Target, a PadR family transcriptional regulator from Halobacteria: MSETTDAGPNARNDSNEPPADKYGHLTAFQRDLLHVLNQRGPSKGLALKDYLEGYCYDVVHHGRLYPNLNDLVEEGLVSKSERDKRTNEYALTDAGEQALAARKAWTTSCTEAGA

Starting minibinder, 84 residues: SIFEELGIDEEELKEAVKKLKPGEKLKIKDLTIERIPNNNPKIVTVVVKKGDDYYALIFDAKGDKLFEAFYSEDEKEAYKFASQ

A model of the two together, with the target as the first chain:
């Protein structure tokens, strides 16, 4: 007989929880970029640089910042505004917000008894 | 797009960026394009002067993708952005 009984979803109560793995493949720097965007909302690159340097980073060079921001845009977790041809604004997409929410739920479940 | 604002074909600008060495300048139409020395190996940066307007552009290491543009009327501010 087949060993597969039920390919049903996780029995937990979060029926609309997005896949948790989108956050997990990111570097620590990319994860911090998502968290800063979540906290501050839509931000220009120079503002993100200042926020990271005010948190725990020494100097955040443009060669670290912009490639990582654009990788997150390519992955669909961050959007890059093109409303102003002279400047860009970065923001979490719905997928980015859901990736952070899913990761939070996962870390919470990891600390709960019987999780 | 920034290419439309500058009045230059996207591939023409990218070709200029790819062939410029740090410190070199190239003129195309009414633009002066200067490659700015930058210590970060993952990017190439240029400053494009159009009249009294300056645009610092950050490309990937090969000059294939435009990552960011920064506008200023102050040349010093654009150069600073490109060299960071």
């Amino acid at each position: 007989m087949s060993e597969t009984t039920d390919a049903g979803p996780n029995a937990r109560n979060d029926s609309n929880e997005p896949p948790a793995d989108k956050y997990g493949h990111l570097t620590a720097f990319q994860r911090d970029l998502l968290h800063v965007l979540n906290q501050r909302g839509p931000s220009k690159g120079l503002a993100l640089k200042d926020y990271l340097e005010g948190y725990c980073y020494d100097v955040v060079h443009h060669g670290r910042l912009y490639p990582n921001l654009n990788d997150l845009v390519e992955e669909g977790l961050v959007s890059k505004s093109e409303r102003d041809k002279r400047t860009n604004e970065y923001a979490l997409t719905d997928a980015g917000e859901q990736a952070l929410a899913a990761r939070k739920a996962w870390t919470t479940s990891c600390t709960e008894a019987g999780a | 797009s920034i290419f439309e604002e500058l009045g230059i074909d996207e591939e023409e600008l990218k070709e200029a960026v790819k062939k410029l060495k740090p410190g070199e300048k190239l003129k195309i139409k009414d633009l002066t394009i200067e490659r700015i020395p930058n210590n970060n190996p993952k990017i190439v940066t240029v400053v494009v002067k159009k009249g009294d307007d300056y645009y610092a552009l950050i490309f990937d290491a090969k000059g294939d993708k435009l990552f960011e543009a920064f506008y200023s009327e102050d040349e010093k501010e654009a150069y600073k952005f490109a060299s960071q």

The site combined a helical patch on the target (L46, H62, G63, Y66, P67, N70, E74) with its strands and loop from K80 to Y90. The binder met it mainly through strand 5, helix 3 and the loop around its own N40. The structures and binding effects here are model predictions, so experiments might show something different.

## Candidate 1

Against the starting design, N40->K, K65->E and F67->S likely lost heavily on binding. The binder could no longer be placed reliably. Its N40 had rested on target G63, its K65 had paired with target E74, and its F67 had covered target Y66, P67 and N70. Charge repulsion and loss of the ring were both plausible causes.

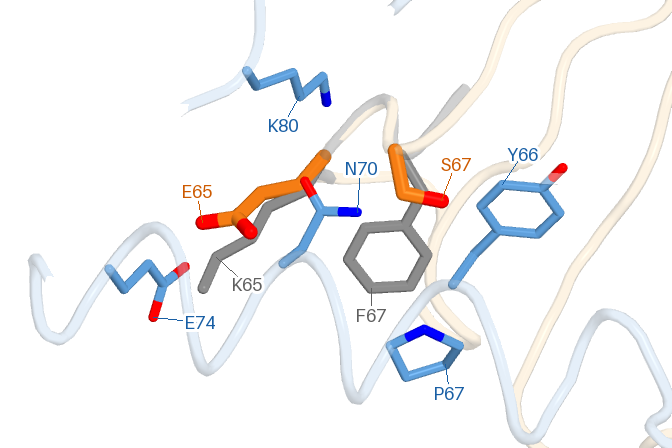
F67->S and K65->E laid onto the earlier pose near target Y66, P67, N70 and E74, with old side chains gray, new ones orange and target residues blue. Throughout, dashed lines are the polar contacts of just the one model drawn; the description keeps to bonds found in a majority of the models.

## Candidate 2

According to the structural model, E4->L and F81->M left binding about the same, and neither was kept. Binder E4 had only grazed target K85. In helix 3, methionine retained the backbone hydrogen bond to target H62 but lost the ring's packing against target L46, H62 and Y66. Binder F70 picked up the latter two, perhaps compensating.

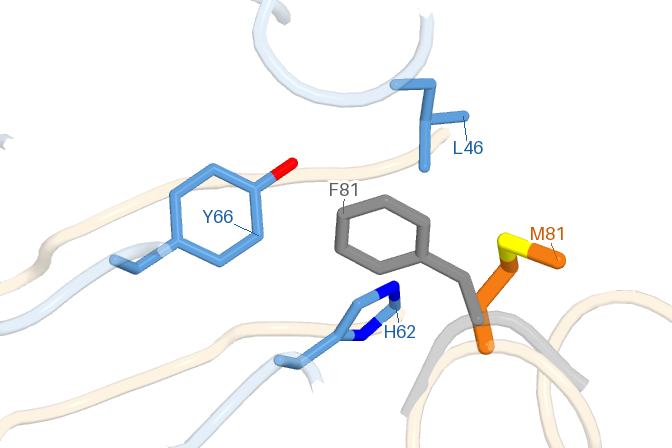
F81->M beside target L46, H62 and Y66.

## Candidate 3

Owing to I43->V and V47->L, the modelled complex weakened. The shorter loop residue V43 still reached target P67 but lost target H62 and G63. Binder position 47, in strand 3, had no lasting contact before or after, so any effect there was probably indirect.

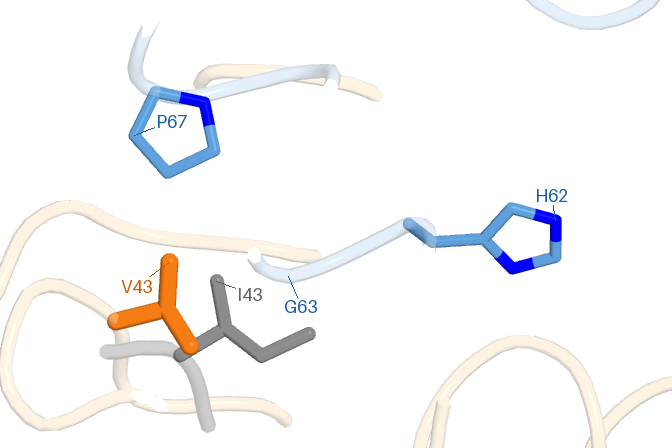
I43->V beside target H62, G63 and P67.

## Candidate 4

On this prediction, E4->Q and E68->W would make binding much weaker. No dependable binding arrangement emerged. In strand 5, binder E68 had lain against target Y66 and hydrogen-bonded to target N88 and Y90. Since binder E4 was peripheral, the bulky tryptophan was the likelier cause.

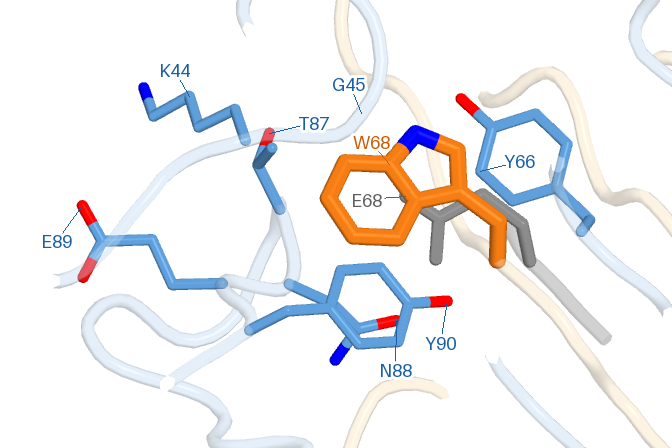
E68->W among target Y66, T87, N88 and Y90.

## Candidate 5

Carrying N40->Q, K42->G and I43->V, the binder was predicted to bind better than the running best. All three loop mutations were carried forward. The longer Q40 reached target H61 and hydrogen-bonded to the backbone of target G63, while position 42 remained a glancing contact. Binder V43 lost target H62 and had appeared in a losing candidate, suggesting that the gain came from glutamine's reach or glycine's flexibility.

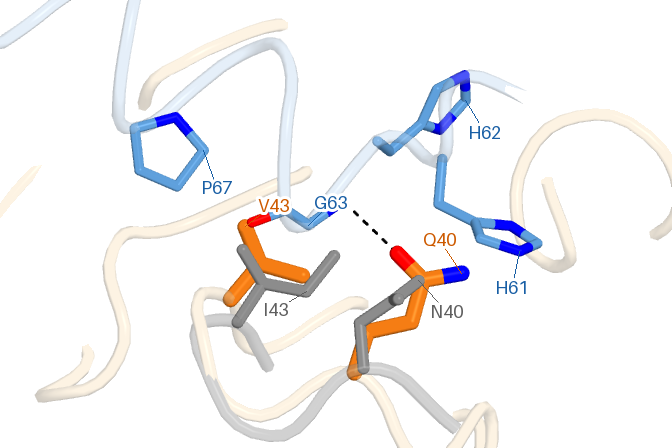
I43->V and N40->Q beside target H61, H62, G63 and P67.

## Candidate 6

Against the running best, E5->M, E68->K and A69->P likely lost by a wide margin. The binder's placement became uncertain. Methionine could not keep the salt bridge from binder E5 to target R86, lysine reversed the charge beside target N88 and Y90, and proline removed a backbone NH from strand 5. Any of these could have contributed.

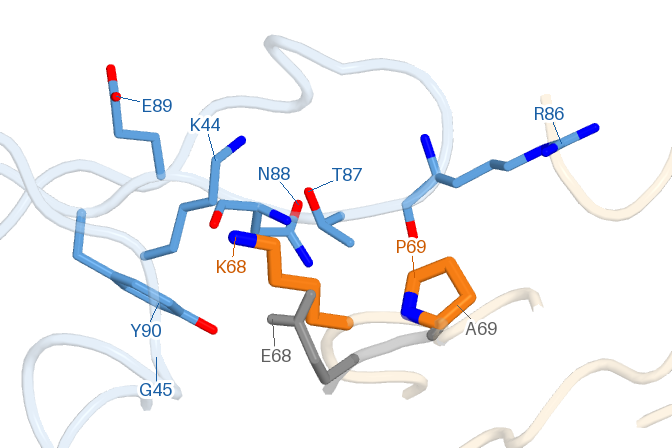
E68->K and A69->P laid onto the earlier pose near target R86, T87, N88 and Y90.

## Candidate 7

According to the structural model, I58->F and F81->M sharply decreased binding. The model settled on no clear complex. Binder I58, in strand 4, had touched target H62 and Y66, and binder F81 had touched target L46 and H62. Methionine had been tolerated in candidate 2, on a different background, so crowding by the new ring at 58 seemed plausible.

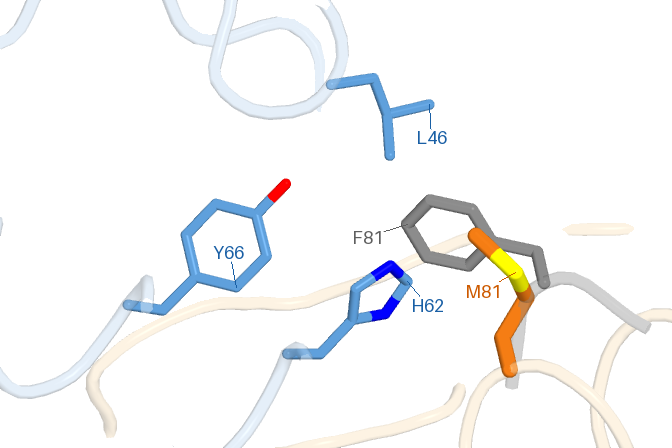
F81->M near target L46, H62 and Y66.

## Candidate 8

Owing to F67->M and E68->L, the predicted complex weakened greatly. Its geometry was too uncertain to read. Strand 5 gave up both the ring over target Y66, P67 and N70 and the carboxylate bonded to target N88 and Y90, and their effects could not be separated.

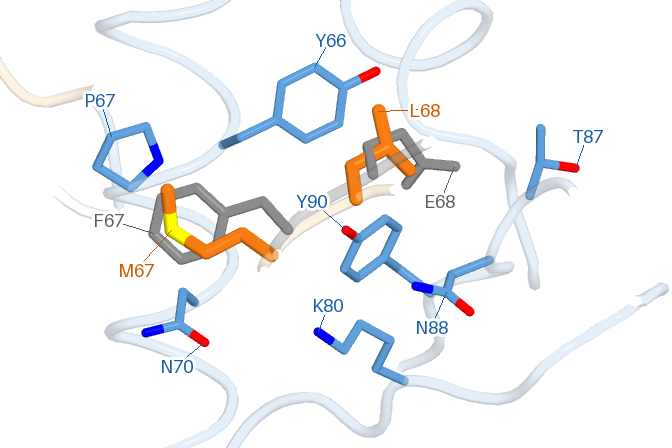
F67->M and E68->L beside target Y66, P67, N70, N88 and Y90.

## Candidate 9

On this prediction, E68->V and S83->K would make binding stronger. Both joined the running best. Valine gave up glutamate's hydrogen bonds but stayed against target Y66 and N88, while the backbone of binder A69 gained bonds to target T87 and N88. Binder E5 switched from target R86 to R83.

Compact, beta-branched valine favors strands and may have seated strand 5 better. Binder K83, in helix 3, made no lasting contact, though an indirect contribution remained possible.

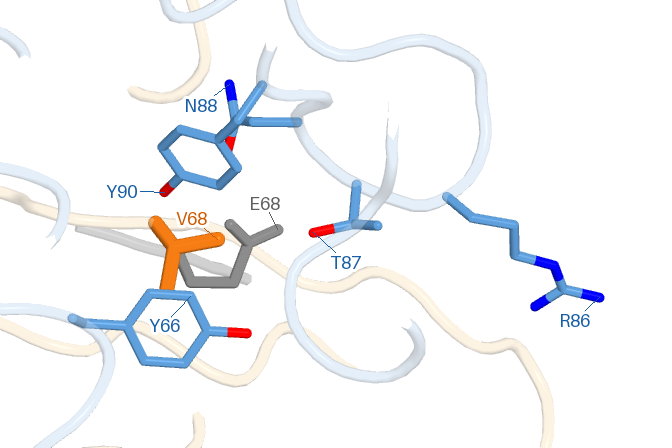
E68->V beside target Y66, T87, N88 and Y90.

## Candidate 10

Carrying Q40->N, G42->A and A69->V, the binder was expected to bind far worse than the running best. The shorter N40 lost target H61 and the hydrogen bonds to the backbone of target H62 and G63, and A42 may have stiffened the loop. In strand 5, V69 bonded to target N88 but no longer to target T87.

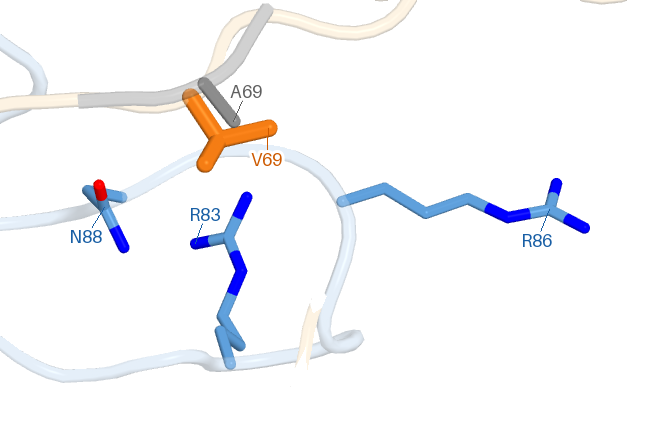
A69->V beside target R83, R86 and N88.

## Candidate 11

Against the running best, L66->Y and F67->L likely lost badly on binding. The binder's new loop tyrosine only brushed target K80 and N88, and its L67 kept the same partners as phenylalanine. Elsewhere, binder Q40 lost hold of target G63. These contacts did not fully explain so large a drop.

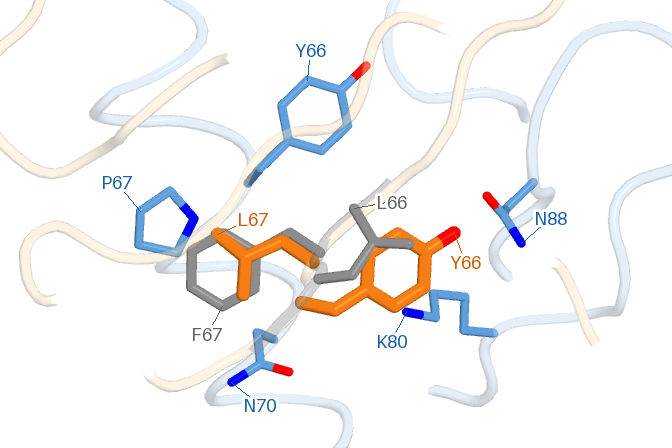
Binder F67->L and L66->Y beside target Y66, P67, N70, K80 and N88.

## Candidate 12

According to the structural model, A69->S and E77->M greatly decreased binding. Serine added a hydrogen bond to the backbone of target R86, but its own backbone lost target T87. In helix 3, methionine removed the salt bridge to target R86. That lost charge pair may have outweighed the new contacts.

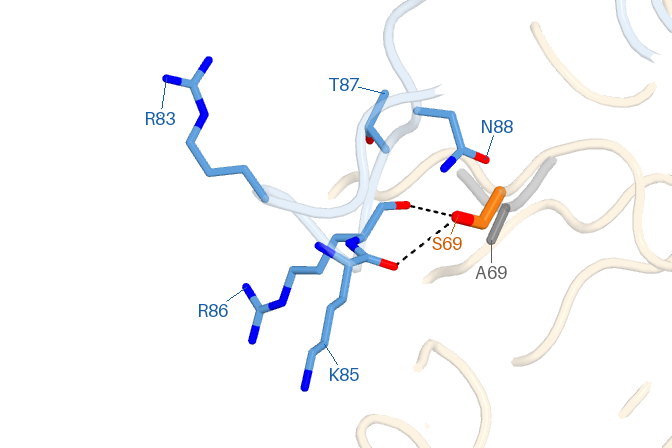
A69->S beside target R86, T87 and N88.

## Candidate 13

Owing to I58->Q, F67->R and A69->S, the computed complex weakened severely. No trustworthy pose remained. Binder I58 and F67 had both covered target Y66, and polar replacements probably suited that aromatic surface poorly. Serine again replaced binder A69, whose backbone had bonded to target T87 and N88.

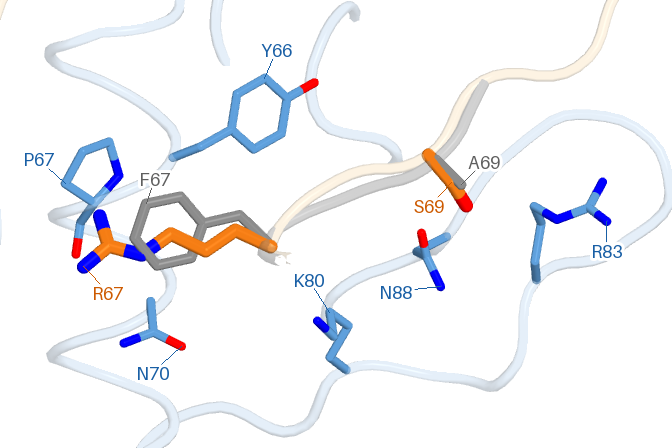
F67->R and A69->S laid onto the earlier pose near target Y66, P67, N70 and N88.

## Candidate 14

On this prediction, F67->P and F81->A would make binding far weaker. The model could not position the binder with confidence. Both binder rings around target Y66 were gone, one of which had also covered target L46 and H62. Proline may further have distorted strand 5 where its backbone had bonded to target K80.

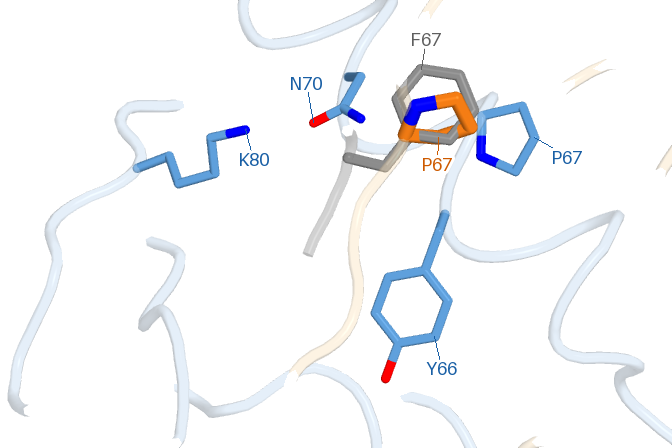
F67->P beside target Y66, P67, N70 and K80.

## Candidate 15

Carrying A69->K, F81->I and Q84->M, the binder was predicted to bind worse than the running best. Lysine added contacts with target K85 and R86. However, isoleucine lost the ring's packing against target H62 and Y66, and the terminal methionine reached target L46 but lost backbone bonds to target H61 and H62. The losses apparently outweighed the gains.

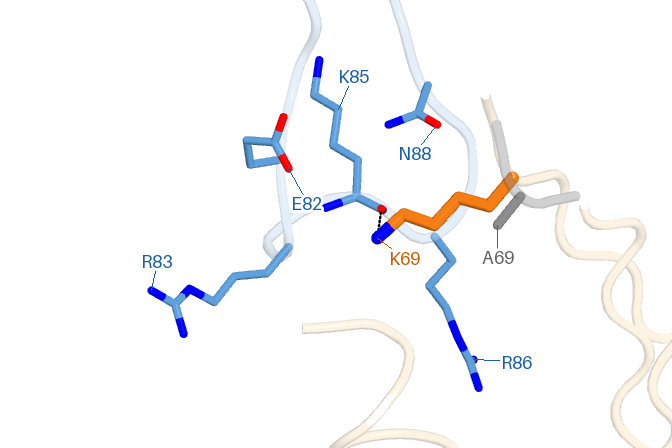
A69->K beside target R83, K85, R86 and N88.

## Candidate 16

Against the running best, F67->R and Y71->P likely suffered a large loss in binding. The interface was left undefined. Arginine put a charge where a ring had met target Y66 and P67. Proline, which cannot donate a backbone hydrogen bond, may have disrupted the pairing of binder position 71 with target R86.

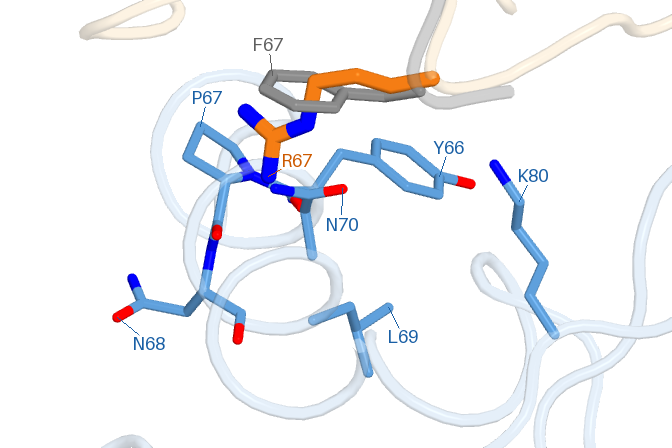
F67->R laid onto the earlier pose near target Y66, P67, N70 and K80.

## Candidate 17

According to the structural model, F67->L, E73->D and F81->R decreased binding steeply. No convincing arrangement was found. Binder E73, in a loop, had only skimmed target R86, so losing both rings against the target's helical patch was the more plausible explanation.

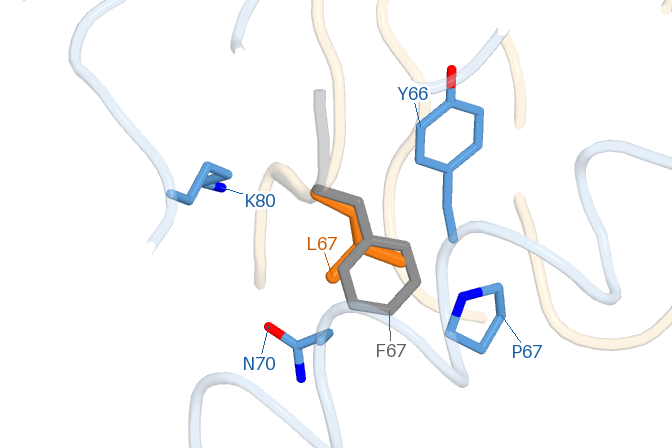
F67->L laid onto the earlier pose near target Y66, P67, N70 and K80.

## What the predictions favored

The overall best was candidate 9: SIFEELGIDEEELKEAVKKLKPGEKLKIKDLTIERIPNNQPGVVTVVVKKGDDYYALIFDAKGDKLFVAFYSEDEKEAYKFAKQ

It carried N40->Q, K42->G, I43->V, E68->V and S83->K. Its predicted binding was far better than that of the start, and its interface was modelled with confidence.

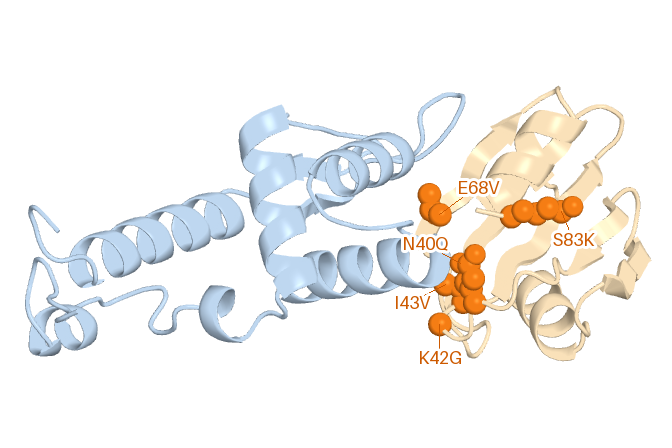
The whole final complex, with the target pale blue, the binder pale orange and side chains that differ from the start as orange spheres.

The predictions favored hydrophobic cover for the target's helical patch: binder F67 over target Y66, P67 and N70, with binder I58 and F81 against target H62 and Y66. Every candidate replacing F67 fared far worse, although each carried other mutations too. Methionine at binder position 81 was tolerated once.

Along the target's loop, they favored compact V68 and A69 on binder strand 5, with the backbone at 69 and 71 available for hydrogen bonds to target R86, T87 and N88. At the edges, they favored a binder loop with Q40 and G42 reaching target H61 to G63, binder Q84 beside target H62, and complementary charges: binder E5, K65 and E77 opposite target R83, E74 and R86, respectively.

Because mutations always came in groups, the cautions remained inferences. The predictions argued against proline in binder strand 5, bulky or positive residues at 68, a ring or polar side chain at 58, and removal of the aromatic cover around target Y66.